Mutating an antibody Fv against a Bacillus XkdX family protein

Target, an XkdX family protein from Bacillus: MKKLNFWVYALFYKWASTEMVKQAMGYNDCSAEDLAEGVAAHYITPEEFQEITGETYENYKNVMS

Starting Fv, with VH and VL each numbered sequentially: VH: EVQLVESGGGLVQPGGSLRLSCAASGFTFSSYWMNWVRQAPGKGLEWVGFIRSEKFNDTTEYSTSVKGRFTISRDNSKNTLYLQMNSLRAEDTAVYYCARVGDHPGLDFWGQGTLVTVSS VL: DIQMTQSPSSLSASVGDRVTITCRASSSLRKVHWYQQKPGKAPKLLIYDTSSLESGVPSRFSGSGSGTDYTLTISSLQPEDFATYYCQQIQDRPVTFGQGTKLEIK

Predicted starting complex, target first:
């Protein structure tokens, strides 16, 4: 299994809120691709992905494929 | 190489206070979340609490057994983690470890611990 | 609080044996972590997220499980594996560890 970004784990374990993950994205410590990997690995829900990125996971995945 | 070295343990009477230090080196300390974990003699591991990184304002969380009595802090300019222990009780007797949250879940590096004995 | 109960509390085994240690949670979990502690030493992370091996951990260690039941397996016991093993959950606060399983040489 590929190691995920720290913020994916932090969100999964509720050490961080979705707002903190948005801040981490602003610092370039986490990207939408990192979060998408978290959704594929079942650490992040598609709803959390949309809340954080502003884009649905389905749309993001289709554009990037 | 990551190193964590605790100090400040000793003998203290019930109701007393003690401050532990954990000196960190070999990594960007201010970017990592840190934990305190304790182990009573001959017993298992007990989580004490953690402190988040500088970007998240060093916010803290504590176990219910120590909340209100213990305070975790850090000095990012000195690469040092602290545990201020107040109103100490006999059940606080333990080896106290500092430990780092890695880039994935789990505490990937631990110090060797410092012994606190609370005894009348 | 989520209580973590390990079994057995202790066991004796011979070099080369296959050893299995279990960890049962009082509520359903999604992931657990495993630590090894040798006498007089700090704990060492072995496995995170149930089955992911920490860097530098020998491949004879493995983890599995889901829900309330999780296992740590050592496929062929080596002399350096005699230690106490702890499971941990970090899903809920407070963070909790199992009471430990002491593995002794027979």
């Amino acid at each position: 299994m590929k190691k995920l970004n720290f913020w994916v784990y932090a969100l999964f374990y509720k050490w961080a809120s979705t707002e903190m993950v948005k801040q981490a994205m602003g610092y370039n410590d986490c990207s939408a691709e990192d979060l998408a990997e978290g959704v594929a690995a079942h650490y992040i829900t598609p709803e959390e992905f949309q809340e954080i990125t502003g884009e649905t996971y389905e749309n993001y995945k289709n554009v990037m494929s | 190489e990551v190193q964590l070295v605790e100090s400040g343990g000793g003998l203290v009477q019930p109701g007393g206070s003690l401050r532990l230090s954990c000196a960190a080196s070999g990594f960007t300390f201010s970017s990592y979340w840190m934990n305190w974990v304790r182990q009573a003699p001959g017993k298992g591991l007990e989580w004490v609490g953690f402190i988040r990184s500088e970007k998240f304002n060093d916010t803290t969380e504590y176990s219910t057994s120590v909340k209100g009595r213990f305070t975790i802090s850090r000095d990012n300019s000195k690469n040092t983690l602290y545990l201020q222990m107040n109103s100490l009780r006999a059940e606080d007797t333990a080896v106290y470890y500092c430990a780092r949250v890695g880039d994935h879940p789990g505490l990937d590096f631990w110090g060797q611990g410092t012994l606190v004995t609370v005894s009348s | 609080d989520i209580q973590m109960t390990q079994s057995p509390s202790s066991l004796s085994a011979s070099v080369g044996d296959r050893v299995t240690i279990t960890c049962r949670a009082s509520s359903s979990l999604r992931k657990v972590h495993w630590y090894q502690q040798k006498p007089g030493k700090a704990p060492k992370l072995l496995i995170y997220d149930t089955s992911s091996l920490e860097s530098g951990v020998p491949s004879r260690f493995s983890g599995s499980g889901s829900g309330t039941d999780y296992t740590l397996t050592i496929s062929s016991l080596q002399p350096e594996d005699f230690a106490t093993y702890y499971c941990q959950q970090i899903q809920d606060r407070p963070v909790t560890f199992g009471q430990g399983t002491k593995l002794e040489i027979k």

Every structure and every change in binding described here is predicted, not measured.

Variant 1. VH R52I with VH P105T is predicted to be affinity-neutral, so the starting design stays. VH Arg52 hydrogen-bonds to the backbone of target Trp15, whereas isoleucine only grazes target Met20. VH Thr105 lies against target Tyr9 and Tyr13, as the proline does. Several other contacts rearrange, so losses and gains may be cancelling.

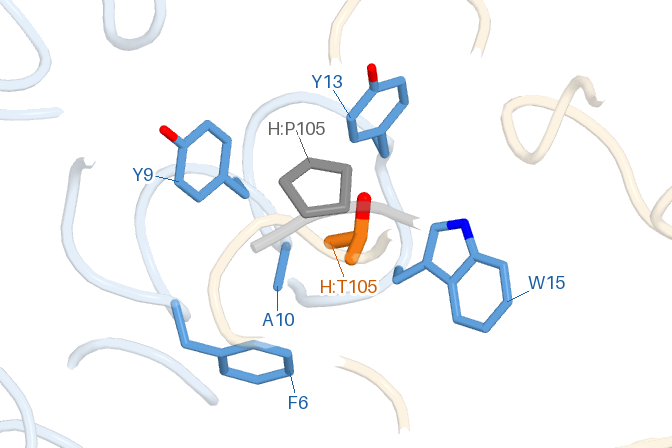
VH P105T, with the old side chain in gray, the new one in orange, and target Phe6, Tyr9, Ala10, Tyr13 and Trp15 in blue. Only one of the repeated predictions is pictured each time, with dashes for its possible hydrogen bonds; the discussion ignores those that don't recur across predictions.

Variant 2. The bottom line on VH F56L is that predicted binding is about the same, and the mutation is not kept. In CDR-H2, VH Phe56 rests on target Trp7, Met20 and Gln23. Leucine still reaches Trp7 and Met20, which suggests that an aromatic ring is dispensable here.

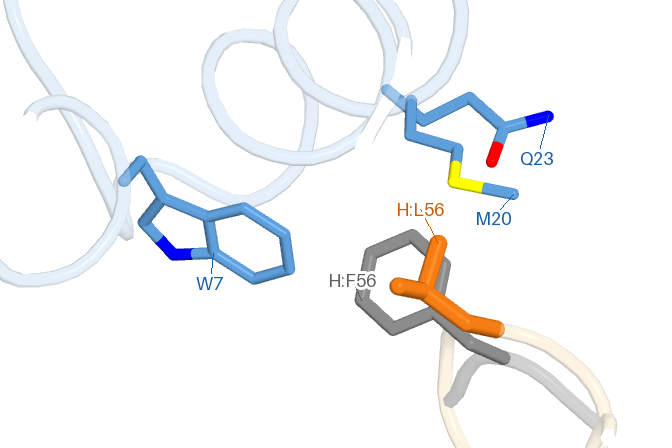
VH F56L beside target Trp7, Met20 and Gln23.

Variant 3. VL Y48H leaves the Fv a weaker predicted binder and is dropped. VL Tyr48 is a framework residue that only brushes target Lys3 and Tyr9. With histidine, the complex cannot be modelled reliably, and the tyrosine's faint contacts do not explain the loss.

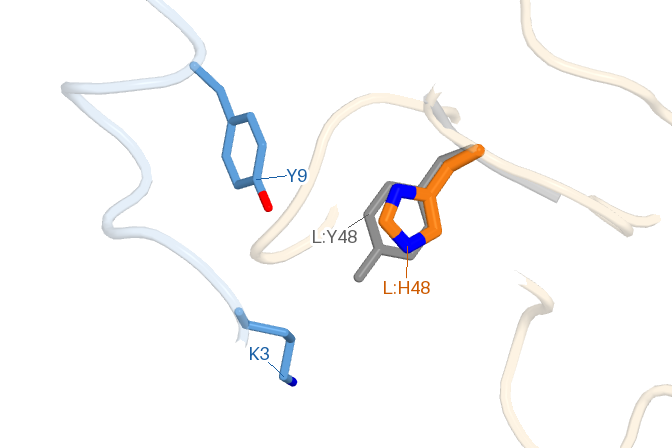
VL Y48H with target Lys3 and Tyr9.

Variant 4. Compared with the best design so far, VL R93L produces looser predicted binding, so arginine stays. From CDR-L3, VL Arg93 hydrogen-bonds to the backbone of target Tyr13 and Lys14. A leucine side chain cannot make such bonds, which is a plausible cause, although this variant gives no trustworthy bound structure to check.

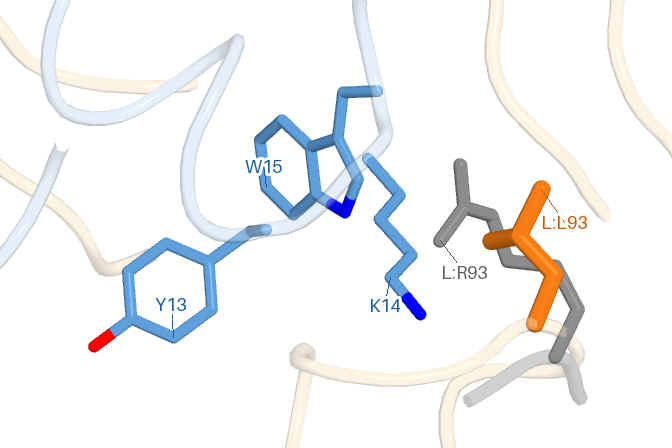
VL R93L near target Tyr13, Lys14 and Trp15.

Variant 5. Owing to VH P105I, the modelled complex strengthens, and this becomes the best design so far. VH Pro105 in CDR-H3 touches target Tyr9 and Tyr13. Isoleucine keeps both and adds target Phe6, Ala10 and Trp15. Its branched hydrocarbon probably fills this largely aromatic patch more completely, outweighing a lost contact between VH His104 and target Lys3.

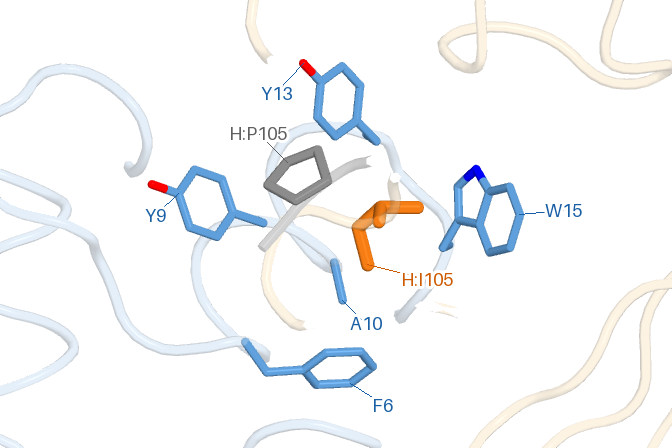
VH P105I among target Phe6, Tyr9, Ala10, Tyr13 and Trp15.

Variant 6. In summary, VH D103Y is a predicted improvement, and it is carried forward. VH Asp103, also in CDR-H3, hardly reaches target Lys3, Phe6 and Tyr9, while tyrosine settles against Lys3 and Tyr9. An acid near a lysine looks attractive on paper, but this one forms no salt bridge. A broad ring seems more useful against the lysine's long chain and the neighboring aromatic.

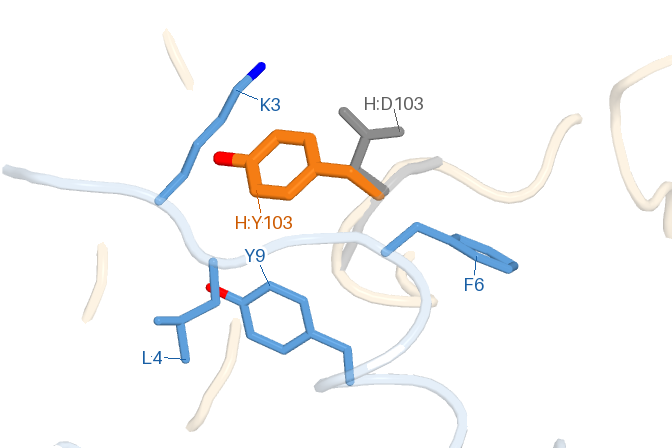
VH D103Y with target Lys3, Leu4, Phe6 and Tyr9.

Variant 7. VL D49L is predicted to be strongly affinity-reducing and is rejected. In CDR-L2, VL Asp49 hydrogen-bonds to target Tyr13 and Tyr43 and sits against Tyr9 and Tyr43. Leucine retains only the Tyr9 contact, and VH His104 and VL His33 lose contacts too. The likely problem is that leucine, though similar in shape, offers the tyrosine hydroxyls no hydrogen-bond acceptor.

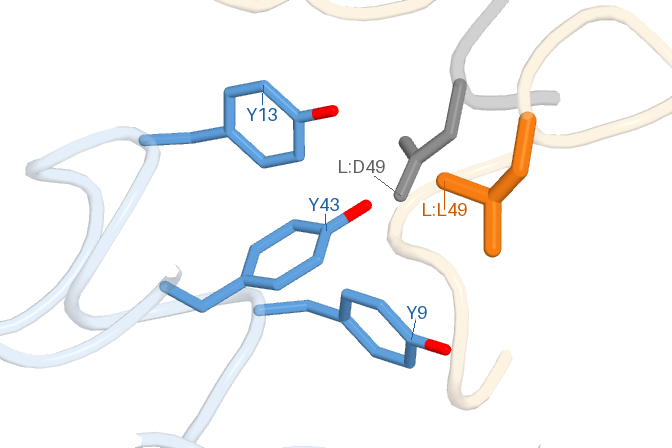
VL D49L beside target Tyr9, Tyr13 and Tyr43.

Variant 8. For VH K55V, the bottom line is much poorer predicted binding, so lysine stays. VH Lys55 in CDR-H2 lies along target Tyr27 and forms a salt bridge with target Asp29. Valine preserves the tyrosine contact but cannot pair with the acid, which points to the charge as the important feature. A new contact between VH Trp33 and target Met20 does not compensate.

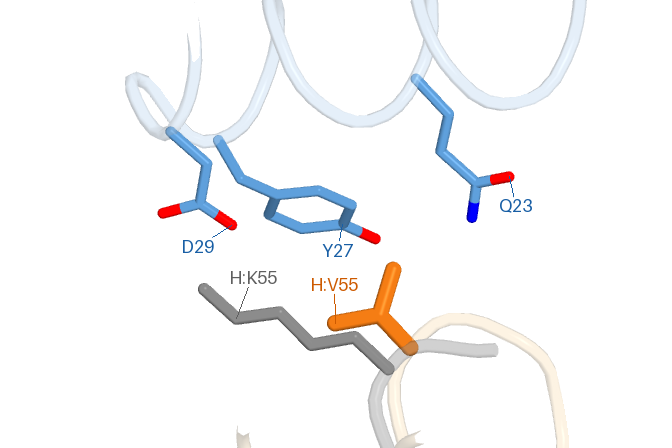
VH K55V with target Gln23, Tyr27 and Asp29.

Variant 9. VL R93Y leaves the Fv a far weaker binder in the prediction and is discarded. In the best design so far, VL Arg93 hydrogen-bonds to the backbone of target Lys14 and leans on target Trp15. Tyrosine loses the bond and only skims Trp15. Together with the leucine result, this suggests a need for arginine's reach and hydrogen-bond donors.

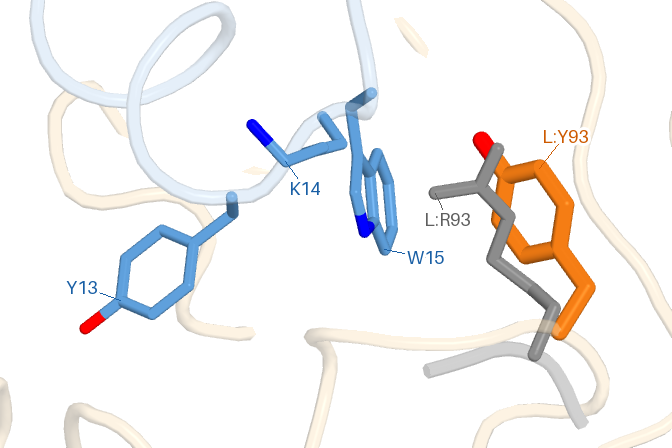
VL R93Y near target Tyr13, Lys14 and Trp15.

Variant 10. Against the best design so far, VH K55R produces roughly equivalent predicted binding and is not adopted. Arginine keeps both the contact with target Tyr27 and the salt bridge to target Asp29. Set beside valine, it supports the idea that either long, positive side chain will serve here.

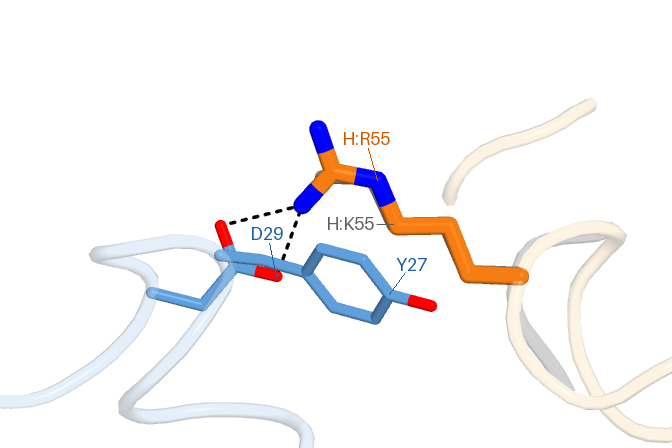
VH K55R beside target Tyr27 and Asp29.

Variant 11. With VH F56L and VL D49F together, the modelled complex weakens, and neither is kept. VH Leu56 covers the same target residues as the phenylalanine it replaces. VL Phe49 touches target Met1 and Tyr9 but gives up the hydrogen bonds to Tyr13 and Tyr43. The VH Lys55 salt bridge and some CDR-H3 packing also disappear. Since VH F56L alone is neutral on the starting design, losing the aspartate is the likelier cause.

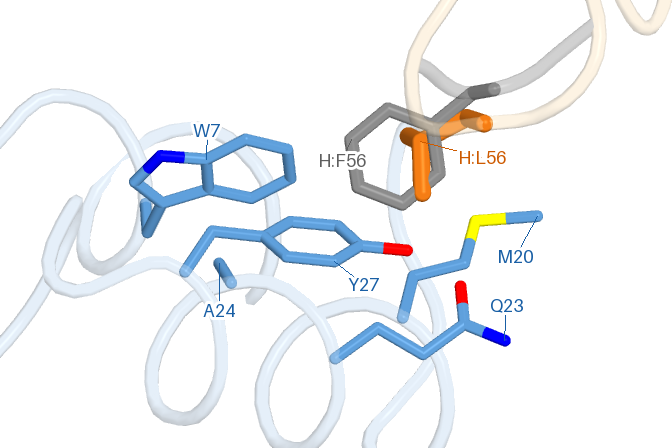
VH F56L with target Trp7, Met20, Gln23, Ala24 and Tyr27.

Variant 12. VH N35V amounts to a neutral change in predicted binding, so asparagine stays. Either side chain at this CDR-H1 position makes only glancing contact with target Trp15, probably too little for the switch from polar to hydrophobic to matter.

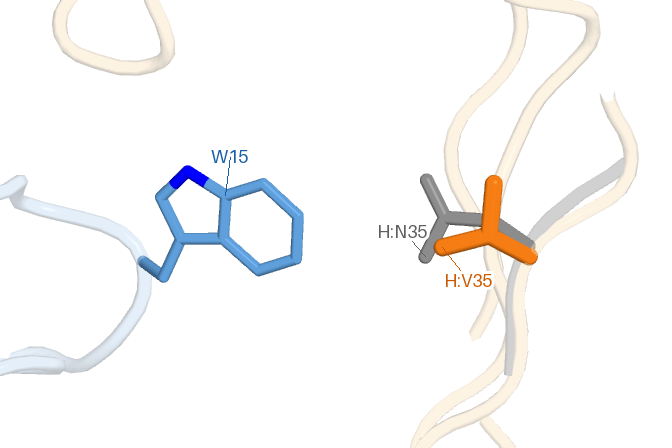
VH N35V near target Trp15.

Variant 13. VH S30G with VH Y103D is computed to be affinity-reducing, and both are dropped. VH position 30 has no lasting target contact as serine or glycine. Returning VH position 103 to aspartate keeps a contact with target Lys3 but loses target Tyr9. That agrees with variant 6, although an effect of the glycine cannot be excluded.

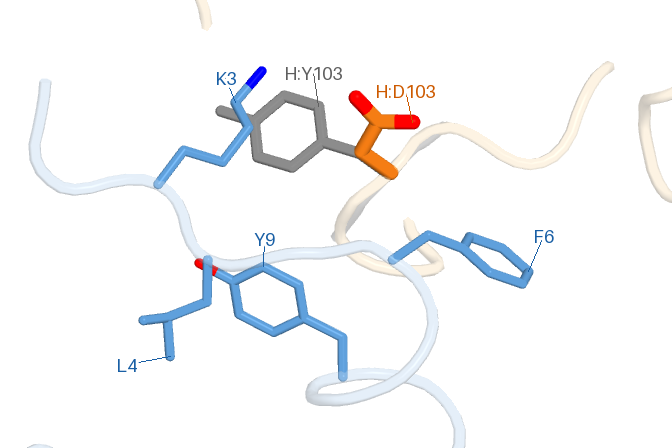
VH Y103D with target Lys3, Leu4, Phe6 and Tyr9.

Variant 14. The bottom line on VL K31Y is improved predicted binding, making this the best design so far. Going into this variant, VL Lys31 in CDR-L1 contacts target Phe12 and Tyr13. Tyrosine holds both and also reaches target Tyr43. A ring probably suits this aromatic cluster better than a flexible, charged chain, even though VL His33 and VL Asp49 each give up some packing.

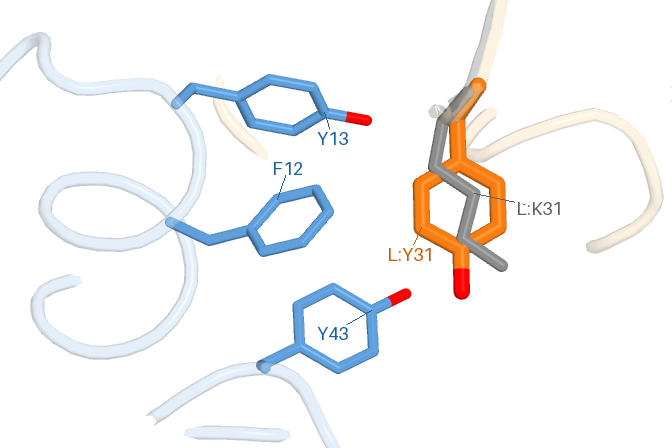
VL K31Y among target Phe12, Tyr13 and Tyr43.

Variant 15. VH R52F and VL Q91I leave the Fv a much weaker predicted binder, and both are rejected. VH Phe52 stays on target Met20 but loses the arginine's hydrogen bond to the target Trp15 backbone. In CDR-L3, VL Ile91 turns a marginal contact with target Tyr13 into a firmer one, while VL Asp49 loses its packing against target Tyr43. Variant 1 loses the same hydrogen bond with no net penalty, so that loss alone is a poor explanation, and the blame cannot be assigned to either mutation.

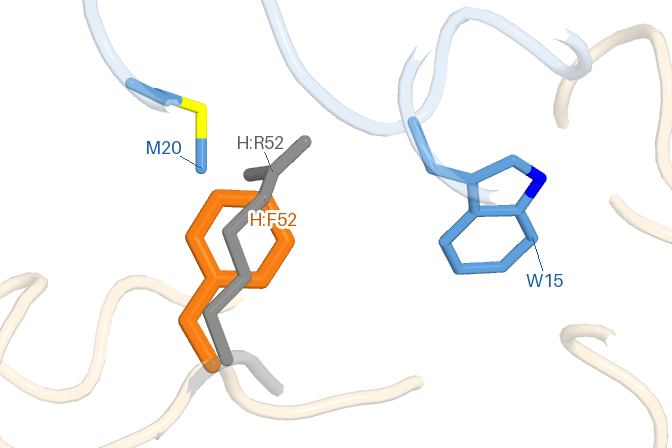
VH R52F beside target Trp15 and Met20.

Variant 16. Relative to the best design so far, VL Y31Q produces looser predicted binding, so tyrosine stays. Glutamine touches target Phe12 and Tyr13 but misses Tyr43, much like the lysine in variant 14. VL Asp49 regains contact with target Tyr9 without making up the difference. The tyrosine's benefit therefore seems to come from its ring, beyond simply removing a charge.

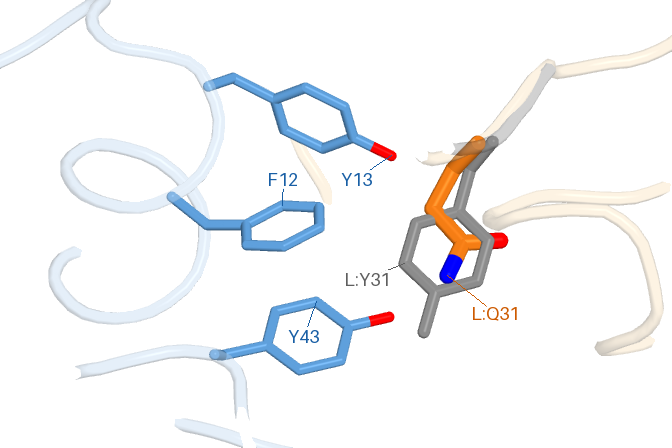
VL Y31Q among target Phe12, Tyr13 and Tyr43.

Variant 17. Owing to VH F56N and VL S52R, the complex is predicted to strengthen, and both are carried forward. VH Asn56 keeps target Met20 but lets go of Trp7 and Gln23. In CDR-L2, the longer VL Arg52 lies against target Met1, which serine scarcely reaches. Elsewhere, VH Trp33 gains target Ala10 and Met20, and VL Arg30 hydrogen-bonds to the backbone of target His42. The gain may reflect a small resettling of the interface, and neither mutation can be credited alone.

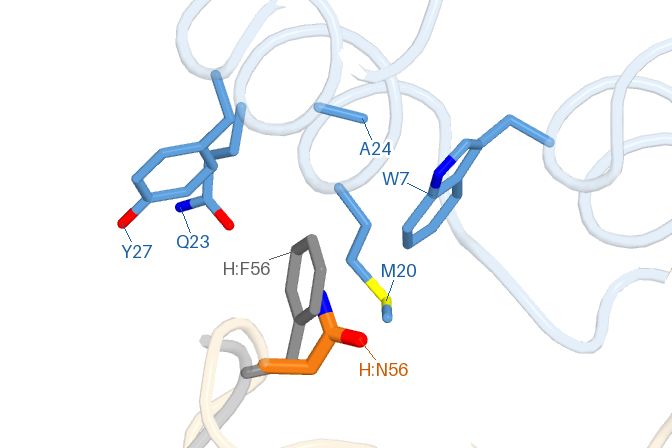
VH F56N with target Trp7, Met20, Gln23, Ala24 and Tyr27.

Variant 18. In short, VL D92E is a neutral change in predicted binding and is not kept. Neither acid at this CDR-L3 position makes a persistent contact with the target, so the extra methylene presumably has nothing to act on.

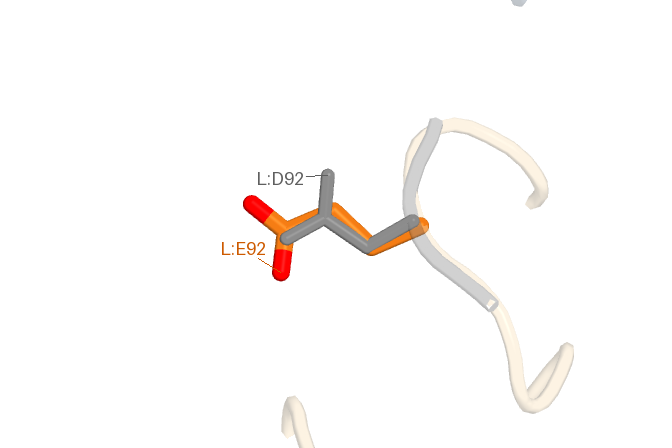
VL D92E, with no target residue close enough to be drawn.

The best design overall is variant 17, which carries VH F56N, D103Y and P105I together with VL K31Y and S52R. It is predicted to bind far better than the starting Fv, and its interface is modelled with confidence.

Final design: VH: EVQLVESGGGLVQPGGSLRLSCAASGFTFSSYWMNWVRQAPGKGLEWVGFIRSEKNNDTTEYSTSVKGRFTISRDNSKNTLYLQMNSLRAEDTAVYYCARVGYHIGLDFWGQGTLVTVSS VL: DIQMTQSPSSLSASVGDRVTITCRASSSLRYVHWYQQKPGKAPKLLIYDTSRLESGVPSRFSGSGSGTDYTLTISSLQPEDFATYYCQQIQDRPVTFGQGTKLEIK

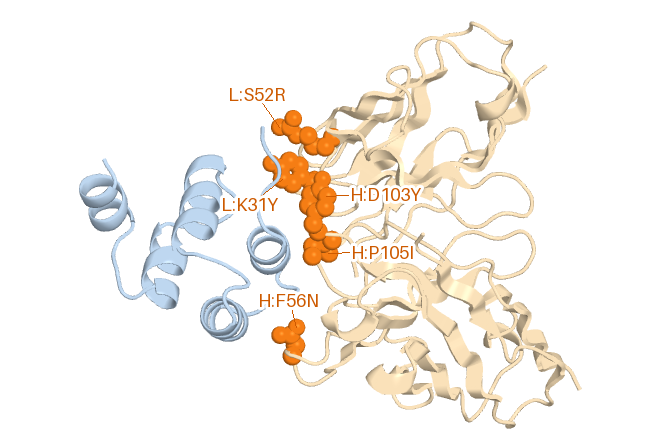
The whole final complex, with the target in pale blue, the binder in pale orange and the side chains that differ from the start as orange spheres.

So what does this target want? The predictions favor hydrophobic and aromatic side chains that cover more of its exposed rings. The clearest cases are isoleucine at VH 105 against target Phe6, Tyr9, Ala10, Tyr13 and Trp15, tyrosine at VH 103 against target Lys3 and Tyr9, and tyrosine at VL 31 against target Phe12, Tyr13 and Tyr43. VH Trp33 and VL Ile90 also pack around target Trp15, though no variant tests them.

The predictions also favor keeping specific polar partners: aspartate at VL 49 for target Tyr13 and Tyr43, lysine or arginine at VH 55 for target Asp29, and arginine at VL 93 for the backbone of target Lys14. Asparagine at VH 56 and arginine at VL 52 are favored as a pair, while the mutations tried at VH 35 and VL 92 make little difference.

The main thing to avoid is treating this aromatic surface as uniformly greasy. Every variant with a hydrophobic or aromatic replacement at VL 49, VH 55 or VL 93 lowers predicted binding. Histidine at VL 48 is also disfavored, as is the combination of VH R52F and VL Q91I. Added packing is expected to help most where it leaves the existing hydrogen bonds and the salt bridge in place.